Target, a DUF2384 domain-containing protein from Marinobacter sp. NP-4(2019): MPRTLQPRIHNLPSALRGAEMNTEDFEKLQAQAYAEVLELFSYDANEVDKWLLERVRGLNYMTPKEALQSEEGISKLRTLIGRLQHGIPT

Starting binder, a 118-residue nanobody (VHH): QVQLVETGGGLVQAGGSLRLSCATSGFTFSVYLMGWYRQAPGKERELVASINSDGTARYADSVKGRFTISRDNAKNTISLEMNSLKPDDTAVYYCNILWNPDSLRKNWGQGTQVTVSS

Modelled complex:
């Protein structure tokens, strides 16, 4: 396919415009987010495991486990954690 | 595939010390939050210590000041130095990745038994 006709719109896949992390960086981001969830629950991993599966209003009824599967979900989760730790209404 | 091999357990008297080791393979060790869990008979497995990729360690209240977790990214290992052991520390000890849904839930090693006699 020709790529030279319309410089205002690229035919490249949308992922190249909002380039996603490579696999290693994404896994590191997941680990950091999970560590923040653990801290929120005072390192009670059993309670974290239960919460990971609950639909959470502050995540638009996404589960935290689902949120951890994407950069956008992780961002929403980390924002929610920050608000909960500082008492900001969600 | 993820493999985790725990060693270093044994029988010690209360007040004694043990050092556990966990050899890992099958994943990019250096980026993951790693932990030591334990499970006593009839109880749920519980997290006792964790260590992040940057070396930041956290501990359950029941082991703070007595246990020290460490990691060696060059050797893909984590260790747990256990001092001032109590009979309540008796359990099978396991290491694992704290967050990788498939590994955490499916890929446990055989663990290493720690028995603390009074």
């Amino acid at each position: 396919m020709p790529r030279t006709l319309q410089p205002r719109i690229h035919n490249l896949p949308s992922a190249l415009r909002g380039a996603e992390m490579n696999t290693e960086d994404f896994e590191k981001l997941q680990a950091q987010a999970y560590a923040e969830v653990l801290e929120l629950f005072s390192y009670d991993a059993n309670e974290v495991d239960k919460w990971l599966l609950e639909r959470v209003r502050g995540l638009n009824y996404m589960t935290p486990k689902e949120a951890l599967q994407s950069e956008e979900g992780i961002s929403k989760l980390r924002t929610l954690i920050g608000r909960l730790q500082h008492g900001i209404p969600t | 595939q993820v493999q985790l091999v725990e060693t270093g357990g044994g029988l010690v008297q209360a007040g004694g010390s043990l050092r556990l080791s966990c050899a890992t393979s099958g994943f990019t060790f250096s980026v993951y939050l790693m932990g030591w869990y334990r499970q006593a008979p009839g109880k749920e497995r519980e997290l006792v210590a964790s260590i992040n990729s940057d070396g930041t360690a956290r501990y359950a209240d029941s082991v703070k000041g007595r246990f020290t977790i460490s990691r060696d990214n060059a050797k893909n290992t984590i260790s747990l130095e256990m001092n001032s052991l109590k009979p309540d520390d008796t359990a099978v000890y396991y290491c694992n990745i704290l967050w990788n849904p498939d590994s955490l839930r499916k890929n446990w090693g055989q663990g290493t038994q720690v028995t603390v006699s009074s």

The site is largely helical, running from target Glu24 to Gln69 and including the loop residue Tyr43. Numbering is sequential along each chain, not by an antibody scheme. All structures and changes in binding are computed, and none has been checked by measurement. Each round modifies the reference, the best design so far, and is compared with it.

## Round 1

The replacement p.Val31Ser alters a CDR1 valine that packs against target Glu24 and Lys28. Predicted binding is essentially unchanged, and the reference stays. The variant cannot be placed reliably, so the serine's contacts are unknown.

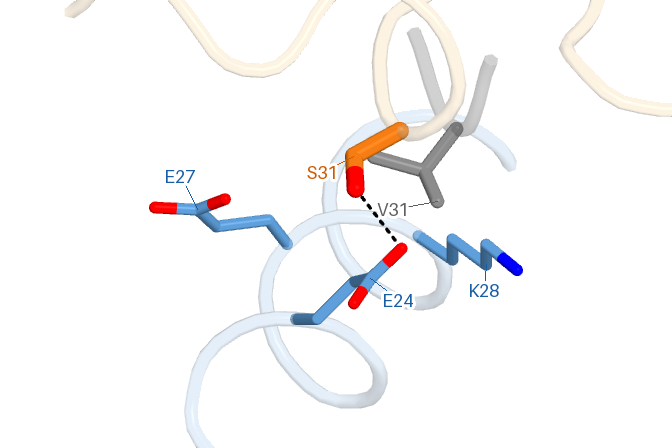
Binder p.Val31Ser near target Glu24, Glu27 and Lys28, with the old side chain gray, the new orange and target residues blue. The close-ups each come from a single predicted structure, whose polar contacts are dashed; some don't hold up in repeat predictions, and the text doesn't count them.

## Round 2

Here p.Val31Thr accompanies p.Trp99Phe, at a CDR3 tryptophan resting on target Gln30, Tyr34, Leu52 and Leu68. The pair is predicted to impair binding. No dependable pose emerges, and neither replacement can be singled out.

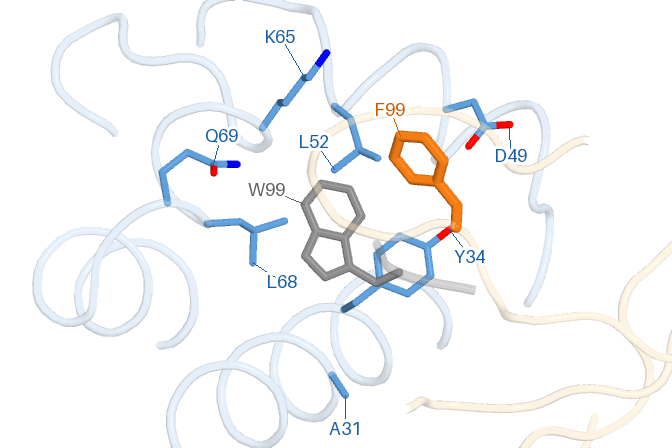
Binder p.Trp99Phe near target Tyr34, Leu52 and Leu68.

## Round 3

Two CDR3 neighbors change, p.Leu104Met and p.Arg105Tyr. The leucine grazes target Tyr34, and the arginine lies near the like-charged target Lys65. The computed effect is neutral, so neither is kept. Met104 packs on target Leu53 and Lys65, while Tyr105 finds no steady partner. The new packing and removal of a possible repulsion bring no evident net gain.

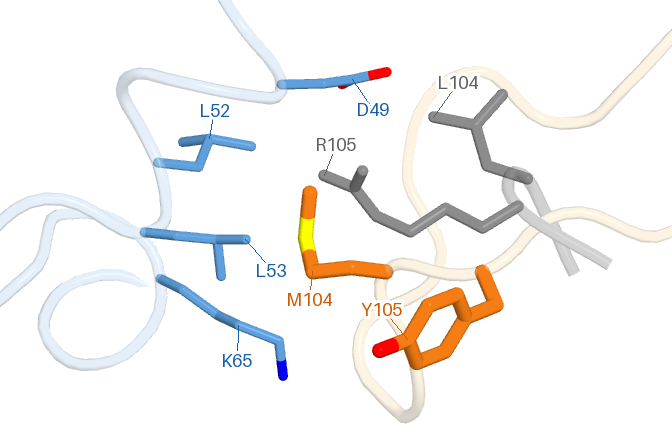
Binder p.Leu104Met and p.Arg105Tyr near target Leu53 and Lys65, with the old binder laid onto the new pose.

## Round 4

In CDR2, p.Ser50Gly removes a side chain lightly touching target Tyr43; in CDR3, p.Leu98Phe enlarges one packed on target Tyr34. This variant is predicted to bind worse. Its pose is uncertain, leaving the cause open.

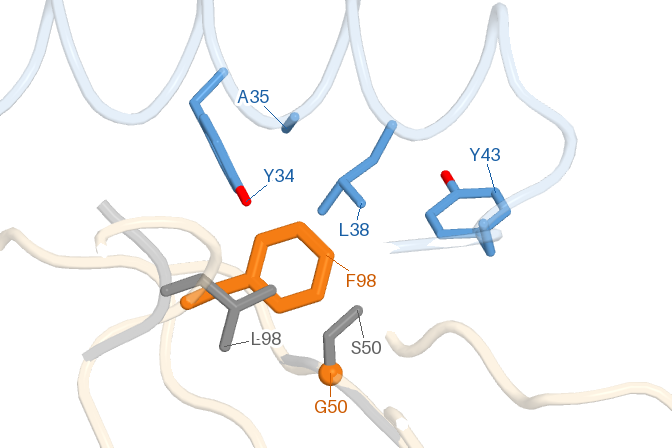
Binder p.Ser50Gly and p.Leu98Phe near target Tyr34 and Tyr43, with the variant laid onto the earlier pose.

## Round 5

Now p.Leu98Phe is tested alone, at the same contact with target Tyr34. It is computed to be unfavorable. No reliable pose is available, but the ring may be too bulky here, which could also account for round 4.

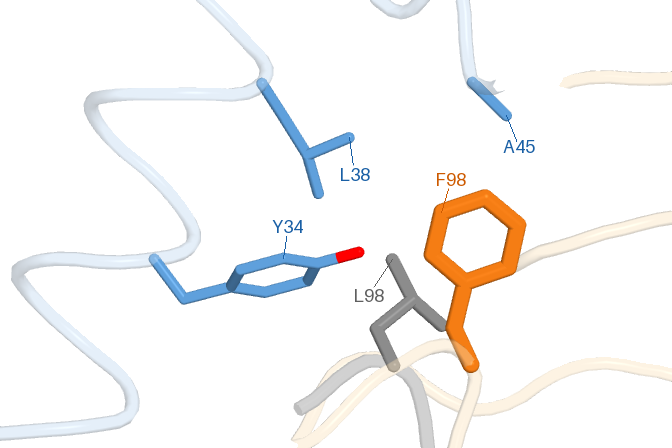
Binder p.Leu98Phe near target Tyr34, Leu38 and Ala45.

## Round 6

The replacement p.Leu33Asn changes a CDR1 leucine lying on target Ala35, and p.Arg105Lys retains the positive charge near target Lys65. Together they are predicted to impair binding. The binder's placement is unresolved; losing nonpolar contact with the alanine is one possible cause.

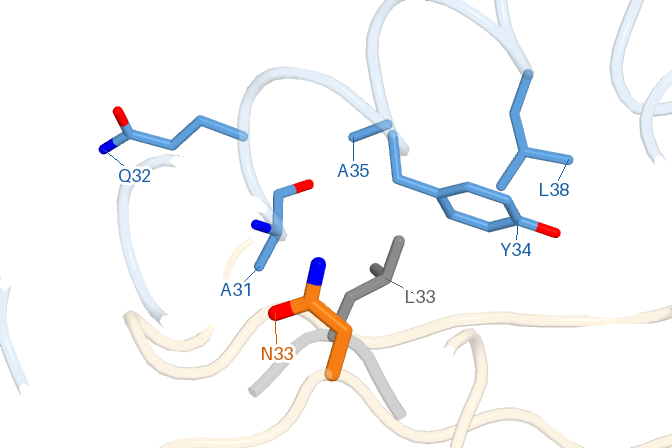
Binder p.Leu33Asn near target Ala31, Tyr34 and Ala35.

## Round 7

With p.Val31Tyr, an aromatic ring replaces the valine against target Glu24 and Lys28. The design is predicted to bind worse. Tyrosine may be too large for this spot, though there is no trustworthy pose to show it.

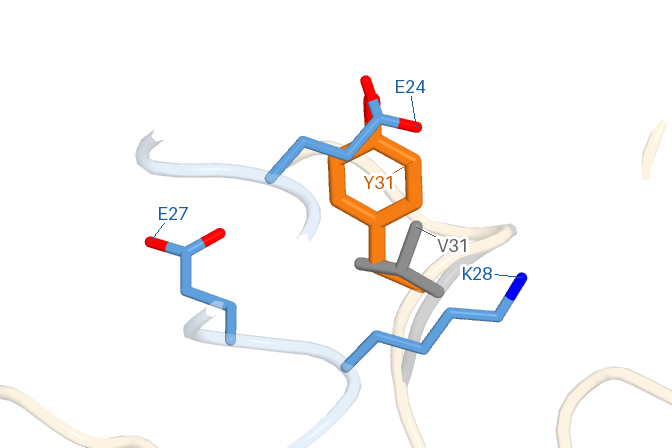
Binder p.Val31Tyr near target Glu24, Glu27 and Lys28, with the variant laid onto the earlier pose.

## Round 8

The same valine undergoes p.Val31Ile, alongside p.Ser53Asp at a CDR2 serine that brushes target Lys28. The combination is computed to be unfavorable. With the pose in doubt, nothing shows that the aspartate pairs with the lysine, or which change is costly.

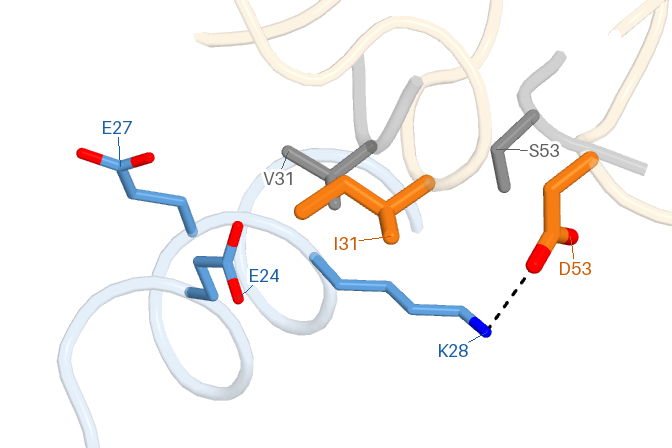
Binder p.Val31Ile and p.Ser53Asp near target Glu24, Glu27 and Lys28.

## Round 9

In CDR2, p.Asn52Leu replaces an asparagine in marginal contact with target Ala35. It is predicted to improve binding and becomes the reference. The new leucine packs on target Ala31, while binder Val31 gains target Glu27 and binder Leu33 gains target Tyr34. A nonpolar side chain probably suits this alanine-bearing helix face better than an amide.

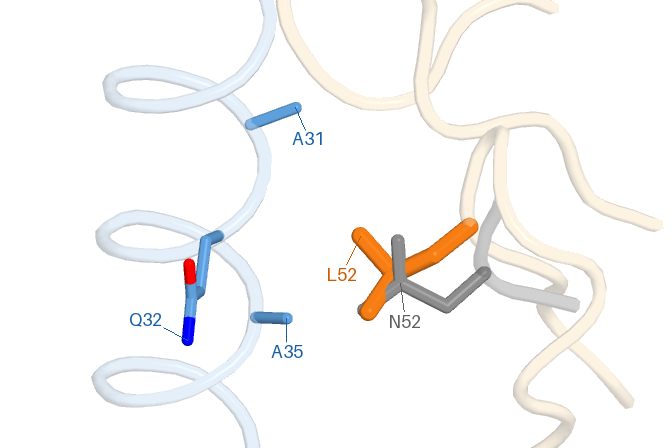
Binder p.Asn52Leu near target Ala31, Gln32 and Ala35.

## Round 10

The replacement p.Leu52Asp puts a charge where leucine meets target Ala31. It comes with p.Arg58Lys in CDR2, where arginine packs on target Tyr43 and makes a backbone hydrogen bond to it. The variant is predicted to bind worse. Asp52 has no lasting contact, while Lys58 stays on Tyr43 and forms a salt bridge with target Glu39. Lost nonpolar packing at binder position 52 is a plausible cause, though not isolated.

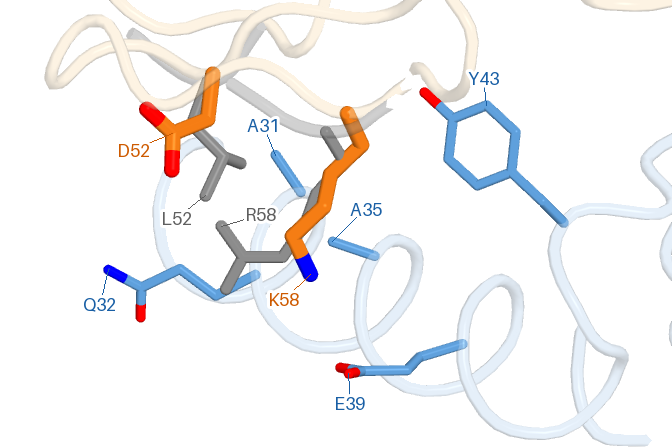
Binder p.Leu52Asp and p.Arg58Lys near target Ala31, Glu39 and Tyr43.

## Round 11

The leucine on target Ala31 next undergoes p.Leu52Pro. This is computed to be strongly unfavorable, and no credible pose results. Proline is nonpolar but short, and its constrained backbone may distort CDR2.

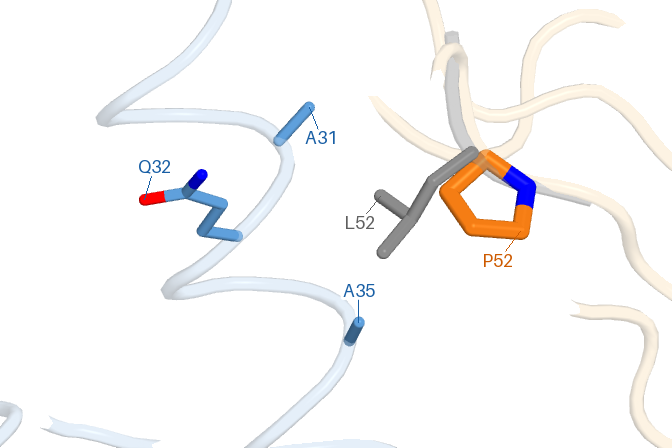
Binder p.Leu52Pro near target Ala31, Gln32 and Ala35.

## Round 12

In the current reference, binder Ser50 hydrogen-bonds to target Tyr43, through both side-chain and backbone contacts. Its replacement p.Ser50Ile is predicted to impair binding. Isoleucine merely packs on the tyrosine, and binder Val31, Leu47 and Leu52 lose target Glu27, Tyr43 and Ala31, respectively. The added bulk probably shifts the binder as well as costing hydrogen bonds.

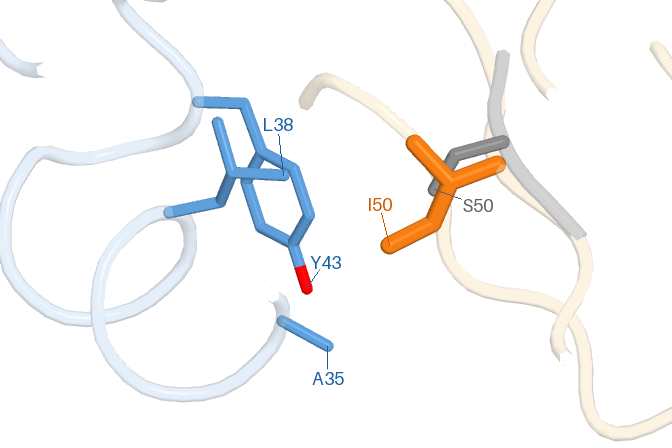
Binder p.Ser50Ile near target Ala35, Leu38 and Tyr43.

## Round 13

Here p.Trp99Phe is paired with p.Arg105Glu. The tryptophan covers target Gln30, Tyr34, Leu52 and Leu68; the arginine now hydrogen-bonds to target Tyr34 and forms a salt bridge with target Asp49. The design is predicted to bind far better and becomes the reference.

Phe99 keeps the tryptophan's partners except Gln30, which binder Pro101 picks up. Glu105 has no steady contact, but binder Lys106 takes over the bridge to Asp49. CDR3 may settle into a better fit. Neither replacement earns the credit alone, particularly as p.Trp99Phe was part of an unfavorable pair in round 2.

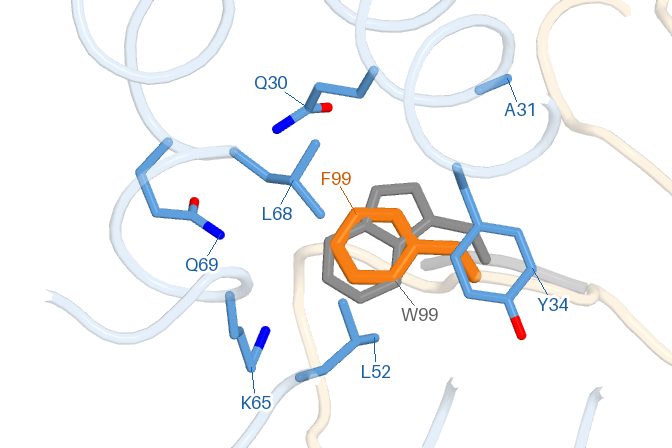
Binder p.Trp99Phe near target Gln30, Tyr34, Leu52 and Leu68.

## Round 14

The replacement p.Val31Ser returns, with the valine now against target Glu24, Glu27 and Lys28. It is computed to be unfavorable. Serine packs on and hydrogen-bonds to Glu27 but loses the other partners. The contrast with round 1 suggests that the valine's packing matters more in this later interface.

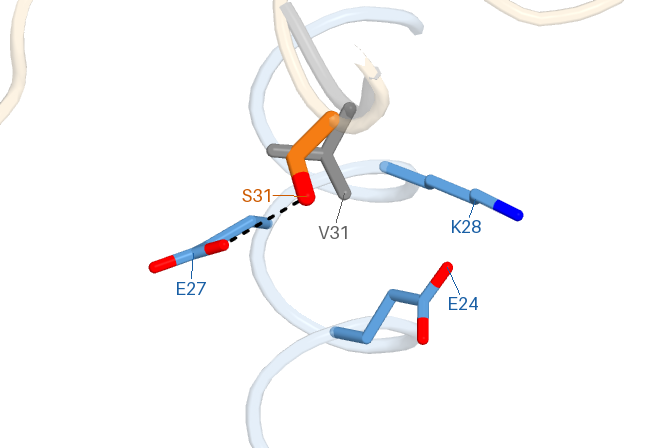
Binder p.Val31Ser near target Glu24, Glu27 and Lys28.

## Round 15

In CDR1, p.Tyr32Lys replaces a tyrosine that now only skims target Glu27. It is joined by p.Arg58Lys, where arginine contacts target Tyr43 and bridges to target Glu39. The pair is predicted to improve binding, and both are carried forward. Lys32 forms a salt bridge with Glu27, Lys58 holds Tyr43 but not Glu39, and binder Phe99 gains target Gln30. The new charge pair is a likely contributor, although its effect is not separated.

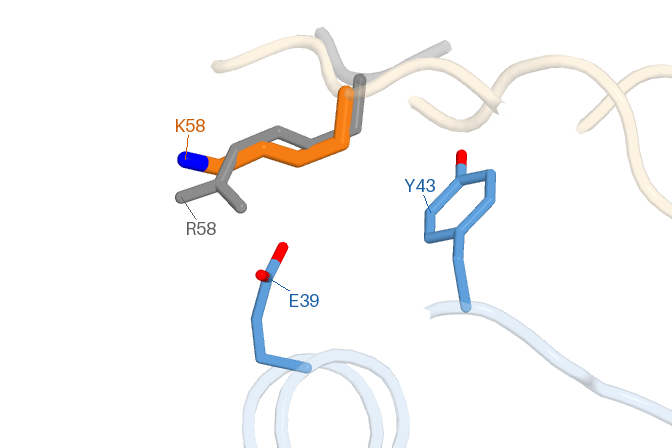
Binder p.Arg58Lys near target Glu39 and Tyr43.

## Round 16

Two CDR3 leucines shrink: p.Leu98Val against target Tyr34 and p.Leu104Gly against target Lys65. The result is predicted to bind worse. Val98 still reaches Tyr34, but Gly104 has no stable contact. Binder Leu33 also loses Tyr34, and binder Ser50 and Ala60 lose contacts with target Tyr43. Reduced packing and a more flexible loop may loosen the fit.

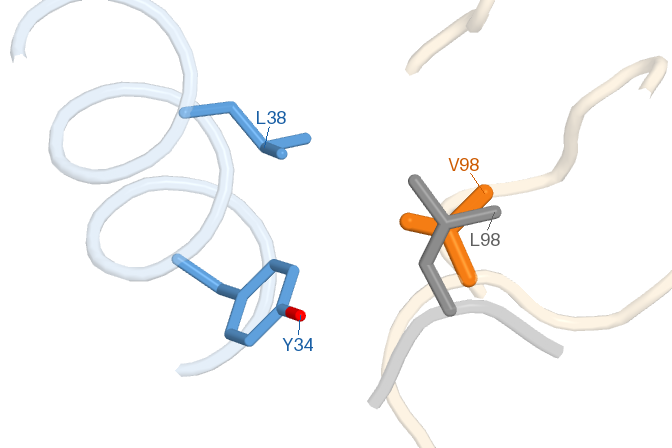
Binder p.Leu98Val near target Tyr34 and Leu38.

## Round 17

The replacement p.Ser53Asp, at the edge of target Lys28, is combined with p.Pro101Leu, where proline rests on target Gln30. They are predicted to impair binding severely. Asp53 finds no regular partner, Leu101 moves to target Leu68 and Gln69, and binder Val31 leaves target Glu24, Glu27 and Lys28. Removing proline may reshape CDR3, but the aspartate, present in round 8 too, could also be responsible.

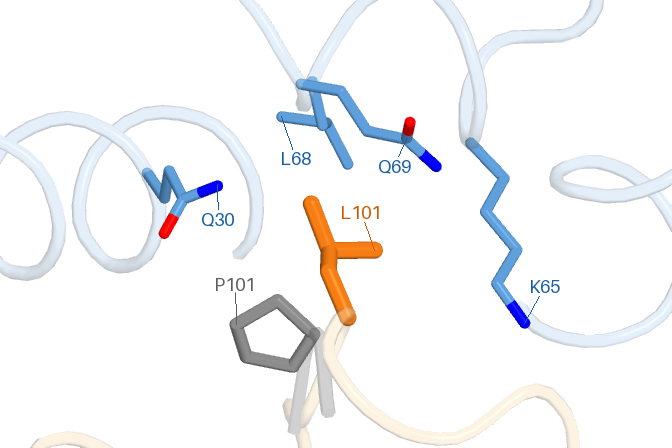
Binder p.Pro101Leu near target Gln30, Leu68 and Gln69.

## Round 18

The replacement p.Phe99Tyr adds a hydroxyl to the ring packed on target Gln30, Tyr34, Leu52 and Leu68. Computed binding is about the same, and phenylalanine stays. Tyrosine gains a hydrogen bond to target Gln69 and loses target Leu52, changes that may offset each other.

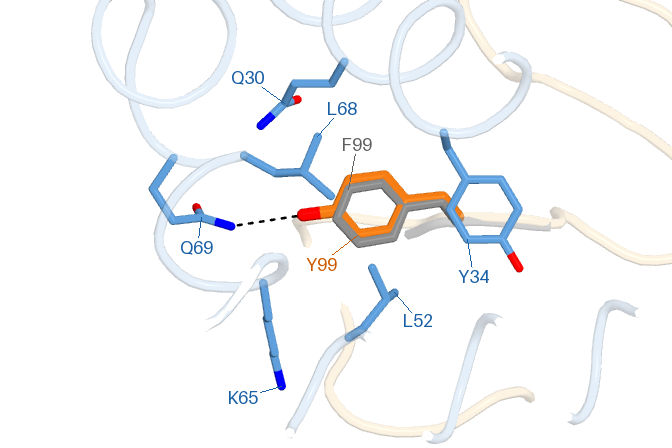
Binder p.Phe99Tyr near target Tyr34, Leu52, Leu68 and Gln69.

## Resulting design

The best design comes from round 15 and carries p.Tyr32Lys, p.Asn52Leu, p.Arg58Lys, p.Trp99Phe and p.Arg105Glu. It is predicted to bind far better than the starting nanobody, with a confidently modelled interface.

Final sequence: QVQLVETGGGLVQAGGSLRLSCATSGFTFSVKLMGWYRQAPGKERELVASILSDGTAKYADSVKGRFTISRDNAKNTISLEMNSLKPDDTAVYYCNILFNPDSLEKNWGQGTQVTVSS

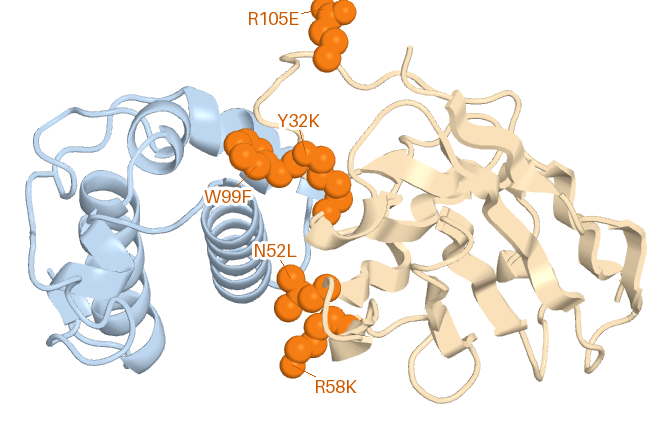
The final complex, with the target pale blue, the binder pale orange and side chains that differ from the start as orange spheres.

The predictions favor nonpolar packing along the target's helices: binder Leu33 and Leu52 over target Ala31 to Ala35, binder Leu98 on target Tyr34, and a phenylalanine or tyrosine at binder position 99 against target Tyr34 and Leu68. Binder Val31, Pro101 and Leu104 extend this packing to target Lys28, Gln30 and Lys65.

At target Tyr43, they favor a small hydrogen-bonding serine at binder position 50, supported by binder Leu47, Lys58 and Ala60, while framework Glu44 and Arg45 hydrogen-bond to target Asn46. The favored design also meets target Glu27 and Asp49 with lysines at binder positions 32 and 106.

Within the binder, the predictions argue against proline at 52, isoleucine at 50, tyrosine or serine at 31, and phenylalanine at 98. Aspartate at 52 or 53, asparagine at 33, shorter side chains at 98 and 104, and loss of Pro101 are less certain liabilities, since each was tested only alongside another replacement.